# Fitting a minibinder to translation initiation factor 1A

The surface this binder covers is made largely of loops, rich in arginine and lysine, with a tryptophan among them. It belongs to translation initiation factor 1A from a Candidatus Pacearchaeota archaeon. The binder has 66 residues and three helices.

Target sequence: MKKPVKKKQYGHHRGERPREGDGPVRVKKPREGEFVGLIVQRYGGNRMEVQCNDGKVRNGRVPGRYRRKLWLRPGDFVIVVPWEDNDEKADVVFKYQKNQKNALKKAGLVNDEMVSGF

Starting binder: QLPPSKYPITRRDVRRIKRIFRQMGYPLKDYEVQDFIEWLYELAGEGPARYTADELRRIIRANDQQ

In silico complex, binder last:
């Protein structure tokens, strides 16, 4: 089983299939007050245009605790937390992997505007 | 072992950049290093081999201080 061929280890074949999640796929979901977003373009520096799944476009930034790990590019899907005192700005707190785009669509976390640009 | 990329990223690139981040106190996993390299390609149109280590450190520090 821990077959050399598939070195992602584990006993997934006898393993626990995802049992919670009603959907067929598992992706990190935004918490209450958070949104999934698409990085549309960079404004320069640590600021970027984020098209969010609530239909709003926000000015995103990567907060200091994530700056060394989140290297964002146009086309990346993210989770953003709008600023409490300015809903036009948001912190980017998570980046989805490239291969999770279809899972995001299946989970209903992205809209047509966010996927048609690619 | 490297994730697929539309940019020409070699394992030598990954090792060099990983070492730079580690020496700066910011150890990264391979996929995080690849994210940085892809970010660099899109920002500047050039891969990491076109930059000196000092230039790369300046880029990393500038981004971290925004």

All structures and outcomes here are computed rather than measured, with each effect drawn from a comparison of predicted interfaces. Every variant mutates the binder in the best design so far, and its mutations are carried forward only if it comes out ahead.

## D35E

Problem: What happens when binder D35, in helix 2, grows by one carbon?

Solution: Computed binding goes down with D35E. The aspartate forms salt bridges with target R73 and K95, whereas the variant has no reliable placement. Since the charge is unchanged, side-chain length probably matters here.

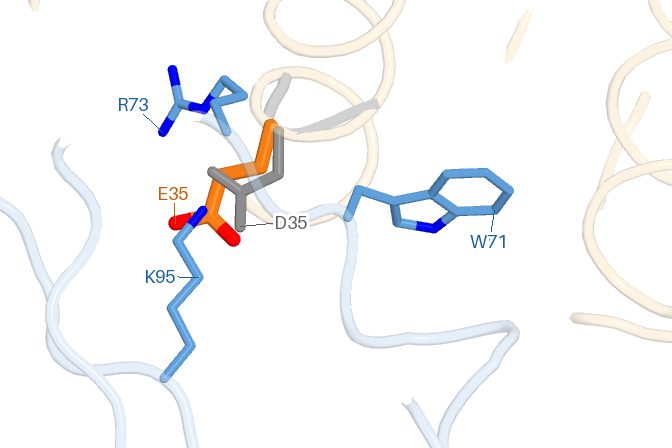
D35E overlaid on the earlier pose, with the old side chain gray, the new one orange and target W71, R73 and K95 blue. Throughout, dashed lines are the polar contacts of just the one model drawn; the description keeps to bonds found in a majority of the models.

## F36A and D64H

Problem: How does the binder fare with alanine at 36 in helix 2 and histidine at 64 in helix 3?

Solution: F36A with D64H is predicted to be deleterious. Binder F36 lies against target W71 and binder D64 pairs with target R68, but the variant's pose is uncertain. Losing either the ring or the charge could be responsible.

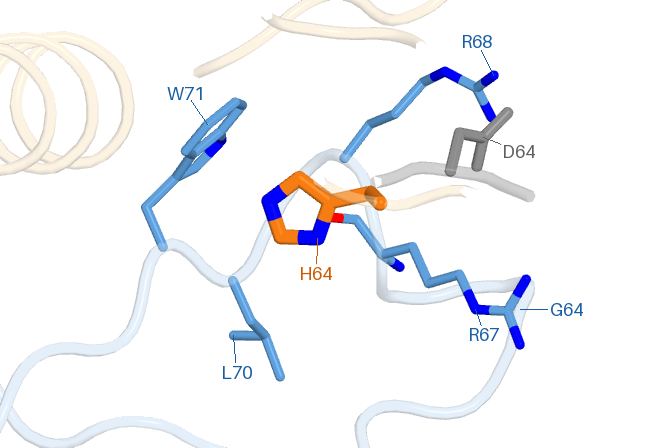
D64H beside target R67, R68 and W71.

## K6Q and L28M

Problem: What follows from placing glutamine at 6 and methionine at 28, both in binder loops?

Solution: K6Q with L28M comes out ahead in the prediction, and both are kept. Binder L28 rests on target K69, while the longer, flexible M28 also reaches target R68. Next door, binder P27 gains a backbone hydrogen bond to K69. Binder Q6 grazes target R73, where K6 has no lasting contact. A closer loop fit may explain the gain, though neither mutation is tested alone.

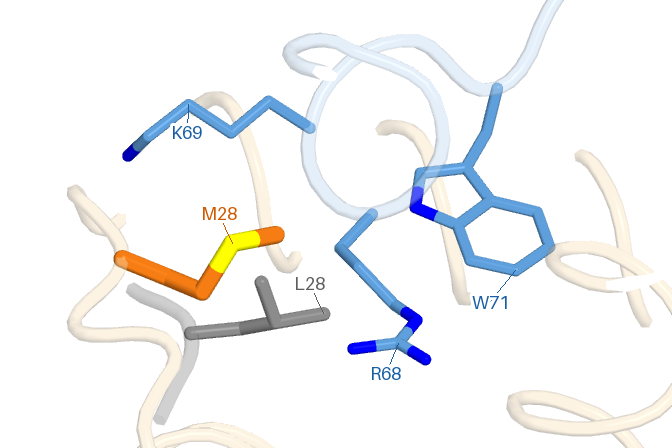
L28M near target R68, K69 and W71.

## W39F and N63Y

Problem: What is the effect of a smaller ring at 39 in helix 2 and a new ring at 63 in helix 3?

Solution: W39F with N63Y scores far below the best design so far. Binder W39 contacts target W71 and R73, while binder N63 touches W71 and hydrogen-bonds to the backbone of target R67. No dependable pose emerges afterward, perhaps because resizing these side chains spoils the fit around W71.

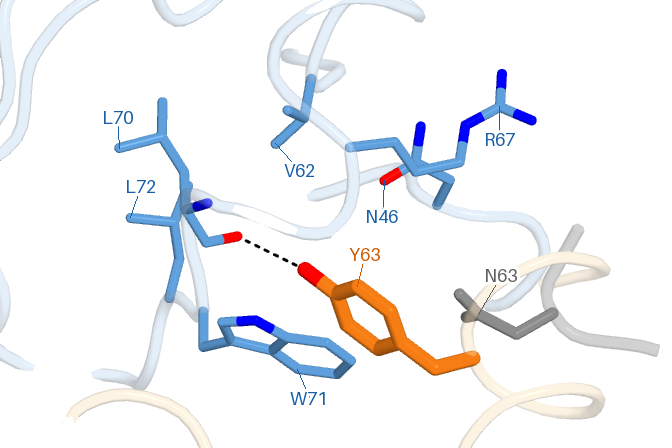
N63Y among target N46, R67 and W71.

## Y26I and Y31Q

Problem: What happens when two tyrosines, at loop position 26 and helix 2 position 31, are replaced?

Solution: Computed binding goes up with Y26I and Y31Q, which are carried forward. Binder I26 still leans on target R68, without the tyrosine's hydrogen bond, and binder Q31 keeps the contact with target Q97. Binder M28 loses its contact with R68. These changes do not explain the gain.

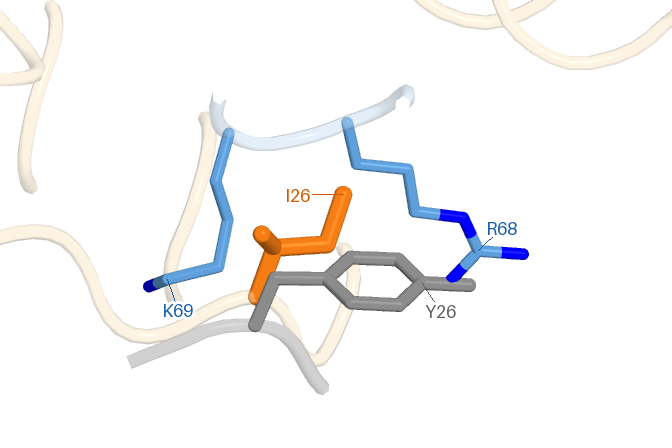
Y26I next to target R68 and K69.

## F36L

Problem: How does leucine compare with phenylalanine at binder position 36?

Solution: F36L is predicted to be strongly deleterious. The phenylalanine sits against target W71, and with leucine the binder cannot be placed with confidence. Both residues are hydrophobic, so this single mutation suggests that the ring's size and flat shape matter.

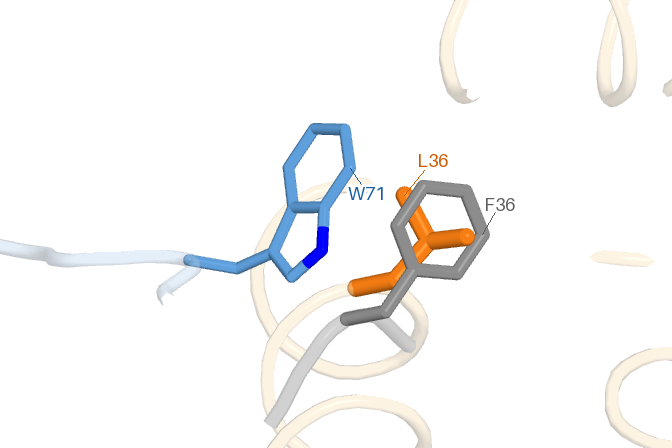
F36L overlaid on the earlier pose, with target W71.

## I60R and N63E

Problem: What do two new charges in helix 3 do?

Solution: I60R with N63E comes out far behind in the prediction. Binder I60 and N63 both touch target W71, and N63 also bonds to the backbone of target R67. The variant's position is unresolved. Charged groups are costly to strip of water and may suit the tryptophan's surroundings poorly.

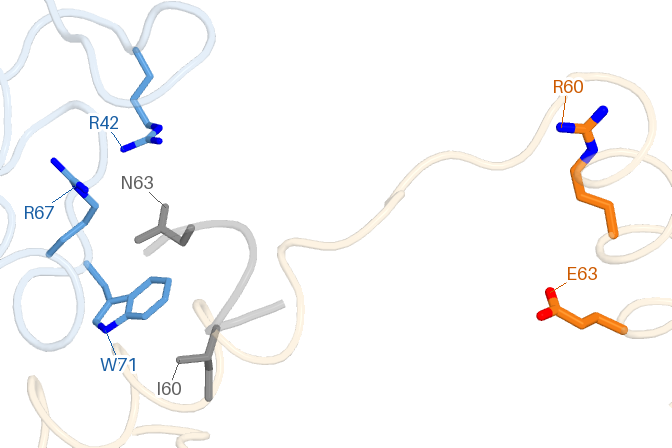
N63E and I60R overlaid on the earlier pose, with target R42, R67 and W71.

## E42D

Problem: What happens when binder E42, in helix 2, is shortened by one carbon?

Solution: E42D is predicted to be beneficial and is kept. Both acids lie against target R73 and form a salt bridge with it, and binder Q6 now gains a hydrogen bond to that arginine. The shorter side chain may hold the same charge in a better position.

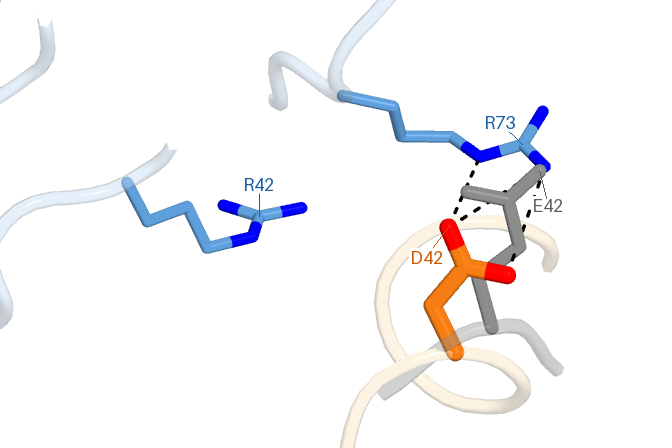
Binder mutation E42D beside target R42 and R73.

## I17V and K29S

Problem: How does the design respond to smaller residues at 17 in helix 1 and 29 in the following loop?

Solution: I17V with K29S is predicted to be neutral, so neither is kept. Neither position has a lasting contact with the target before or after, which probably explains why so little changes.

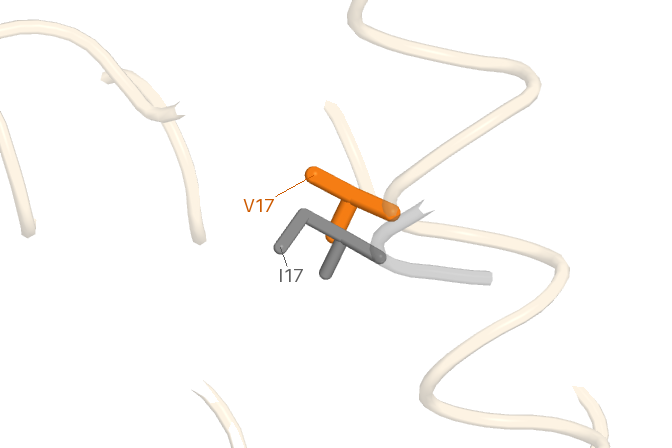
I17V, with no target residue close enough to be drawn.

## Q6R, F21A, I26D and F36M

Problem: What comes of charging two loop positions while replacing two phenylalanines?

Solution: Computed binding goes down sharply with Q6R, F21A, I26D and F36M. Beforehand, binder Q6 bonds to target R73, binder I26 touches target R68, and binder F21 (helix 1) and F36 both meet target W71. The new contacts cannot be assigned reliably. Removing two rings from W71 is a plausible cause, but the four effects cannot be separated.

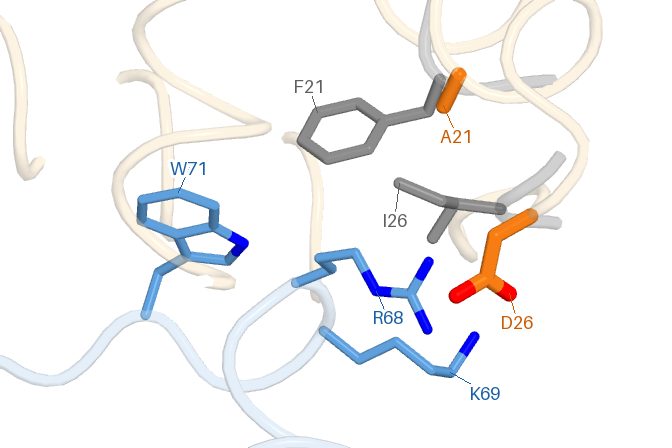
I26D and F21A overlaid on the earlier pose, with target R68, K69 and W71.

## E32K, F36Y, D42M and D64E

Problem: What if three helical acids change and binder F36 gains a hydroxyl?

Solution: The variant with E32K, F36Y, D42M and D64E scores far below the best design so far. Binder E32 and D42 had salt bridges to target K69 and R73, which lysine and methionine cannot form. The other mutations alter side chains that meet target W71 and R68. With no trustworthy pose, lost charge pairing is only one possible explanation.

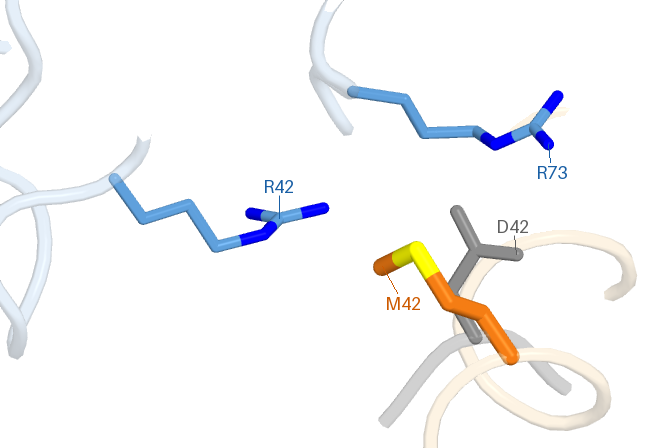
D42M overlaid on the earlier pose, with target R42 and R73.

## N63Y and D64E

Problem: What is the result of enlarging two neighbors in helix 3?

Solution: N63Y with D64E falls far behind in the prediction. Binder N63 hydrogen-bonds to target N46 and R67 and touches target W71, while binder D64 meets target R67 and R68. The variant has no settled placement. Every variant replacing N63 fares badly, hinting at limited room, although none changes it alone.

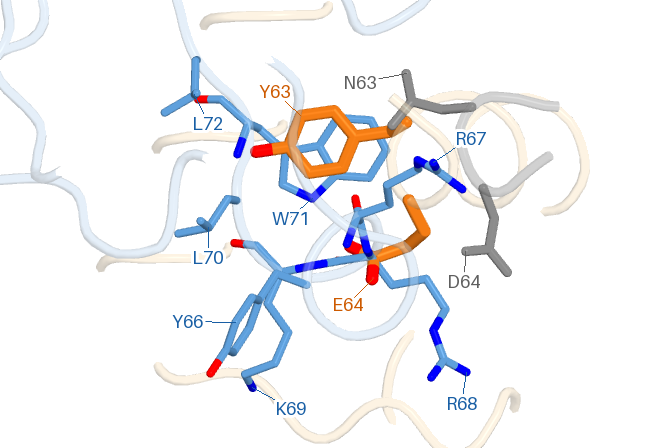
N63Y and D64E overlaid on the earlier pose, with target R67, R68 and W71.

## W39L and Q66T

Problem: How do leucine at 39 and threonine at the binder's C terminus perform?

Solution: W39L with Q66T is predicted to be strongly deleterious. Binder W39 presses on target W71, and binder Q66 touches target N46 and makes a backbone hydrogen bond to target R67. The variant's arrangement is uncertain. As with W39F, a smaller side chain may cover W71 less well, but a second mutation again clouds the cause.

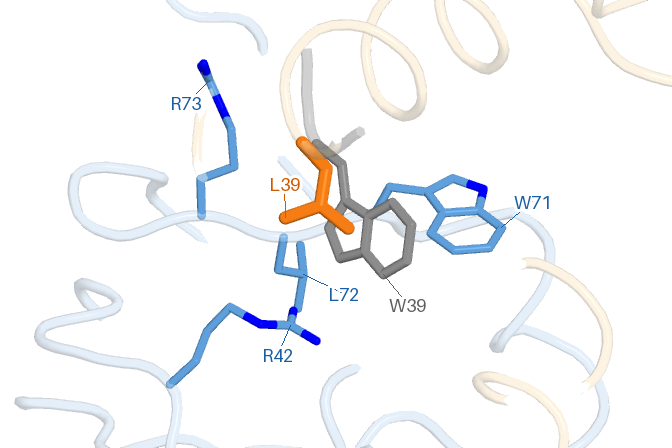
W39L near target R42, W71 and R73.

## F21Y, E32D, E38K and L43F

Problem: What happens with an added hydroxyl in helix 1 and a shorter acid, a charge reversal and a new ring in helix 2?

Solution: Together, F21Y, E32D, E38K and L43F send computed binding far down. Binder F21 and L43 rest on target W71 and R42, respectively. Binder E32 pairs with target K69, and binder E38 with target R73 and K98. No convincing pose remains, and either crowding or disturbed charge pairing could contribute.

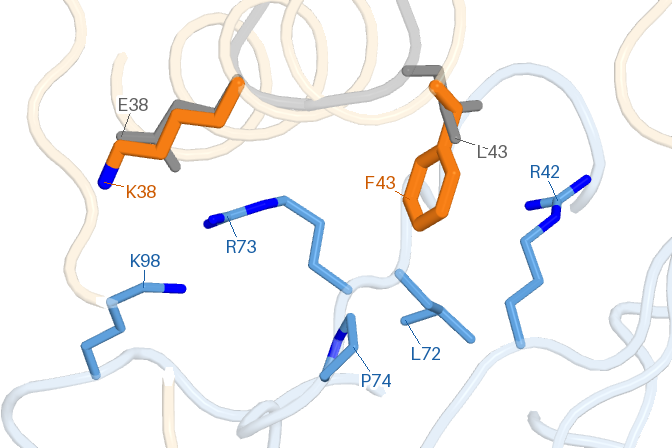
L43F and E38K with target R42, R73 and K98.

## E38T

Problem: What does threonine alone do at binder position 38?

Solution: E38T scores far below the best design so far. Threonine still touches target R73, but the salt bridges to target R73 and K98 are gone. Charge need not be the cause, since a short, beta-branched residue also suits a helix poorly and offers less surface to the arginine.

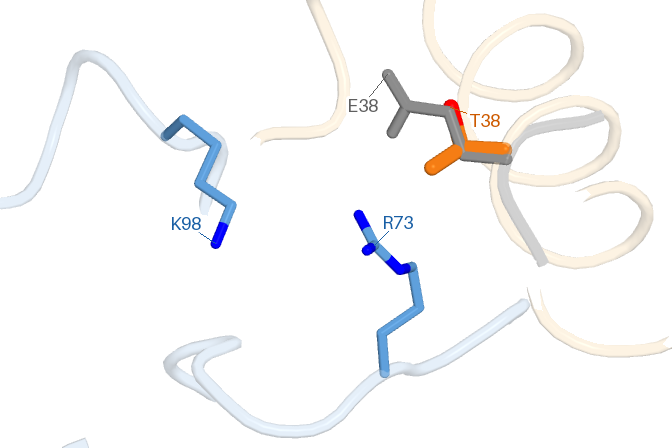
E38T beside target R73 and K98.

## D35W and L43E

Problem: What if helix 2 trades an acid for a ring and a leucine for an acid?

Solution: Computed binding goes down steeply with D35W and L43E. Binder D35 forms a salt bridge with target K95, and binder L43 lies against target R42. The variant cannot be positioned reliably. Together with D35E, this suggests that position 35 favors a compact acid, though L43E may share the blame.

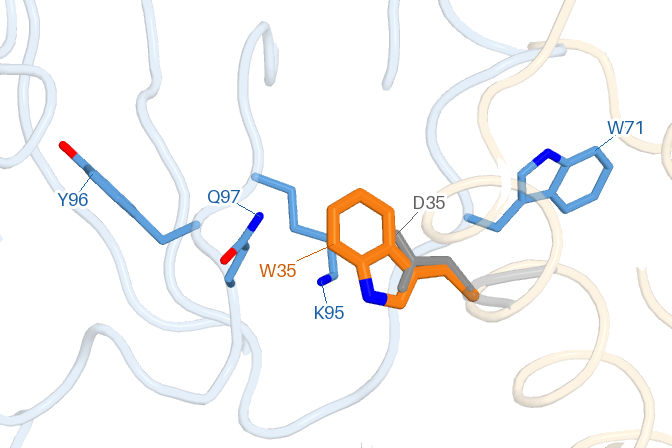
D35W overlaid on the earlier pose, with target W71, K95 and Q97.

## E38R, A44Y, E46G and L56I

Problem: How does arginine at 38 fare alongside mutations at 44 in helix 2, 46 in a loop and 56 in helix 3?

Solution: E38R, A44Y, E46G and L56I come out ahead in the prediction, and all are kept. Binder R38 stays against target R73 but loses both of the glutamate's salt bridges. The other three positions have no steady contact before or after. Binder D42 gains a contact with target R42, while binder Q6 loses its hydrogen bond to R73.

The bridges from position 38 are thus dispensable in this setting. A long, helix-friendly side chain may matter more, although the variant containing E38K shows that length guarantees nothing. No single mutation can be credited.

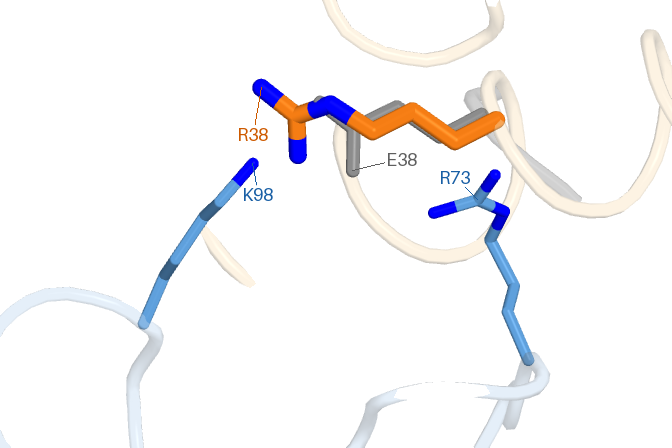
E38R beside target R73 and K98.

## The resulting design

The best design overall carries K6Q, Y26I, L28M, Y31Q, E38R, E42D, A44Y, E46G and L56I. It scores far above the start, and its interface is predicted with confidence.

Final binder: QLPPSQYPITRRDVRRIKRIFRQMGIPMKDQEVQDFIRWLYDLYGGGPARYTADEIRRIIRANDQQ

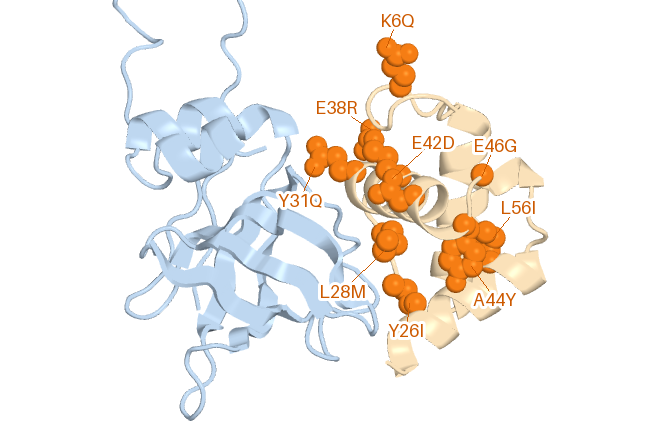
The whole final complex, with the target pale blue, the binder pale orange and side chains that differ from the start as orange spheres.

## What this target wants from a binder

The predictions favor surrounding target W71 with binder F21, F36, W39, I60 and N63: three aromatic rings, a branched hydrophobic residue and a small amide that also bonds to the backbone of target R67. The evidence is clearest for F36, the only one mutated alone.

Around that center, they favor acids of particular lengths, with binder E32 facing target K69, binder D35 facing target K95, and binder D42 meeting target R42 and R73. Position 38 appears to suit a long side chain against R73, with either charge possible in the right setting. Hydrophobic binder I26 and M28 cover the target's R68–K69 stretch, and binder L43 rests on target R42. At the polar edges, binder Q31 bonds to target Q97, while binder D64 and Q66 make backbone hydrogen bonds to target R67.

The predictions argue against leucine at 36, glutamate at 35 and threonine at 38. Less directly, the combined mutations warn against shrinking the rings around target W71 or adding bulk or charge at binder positions 60 and 63.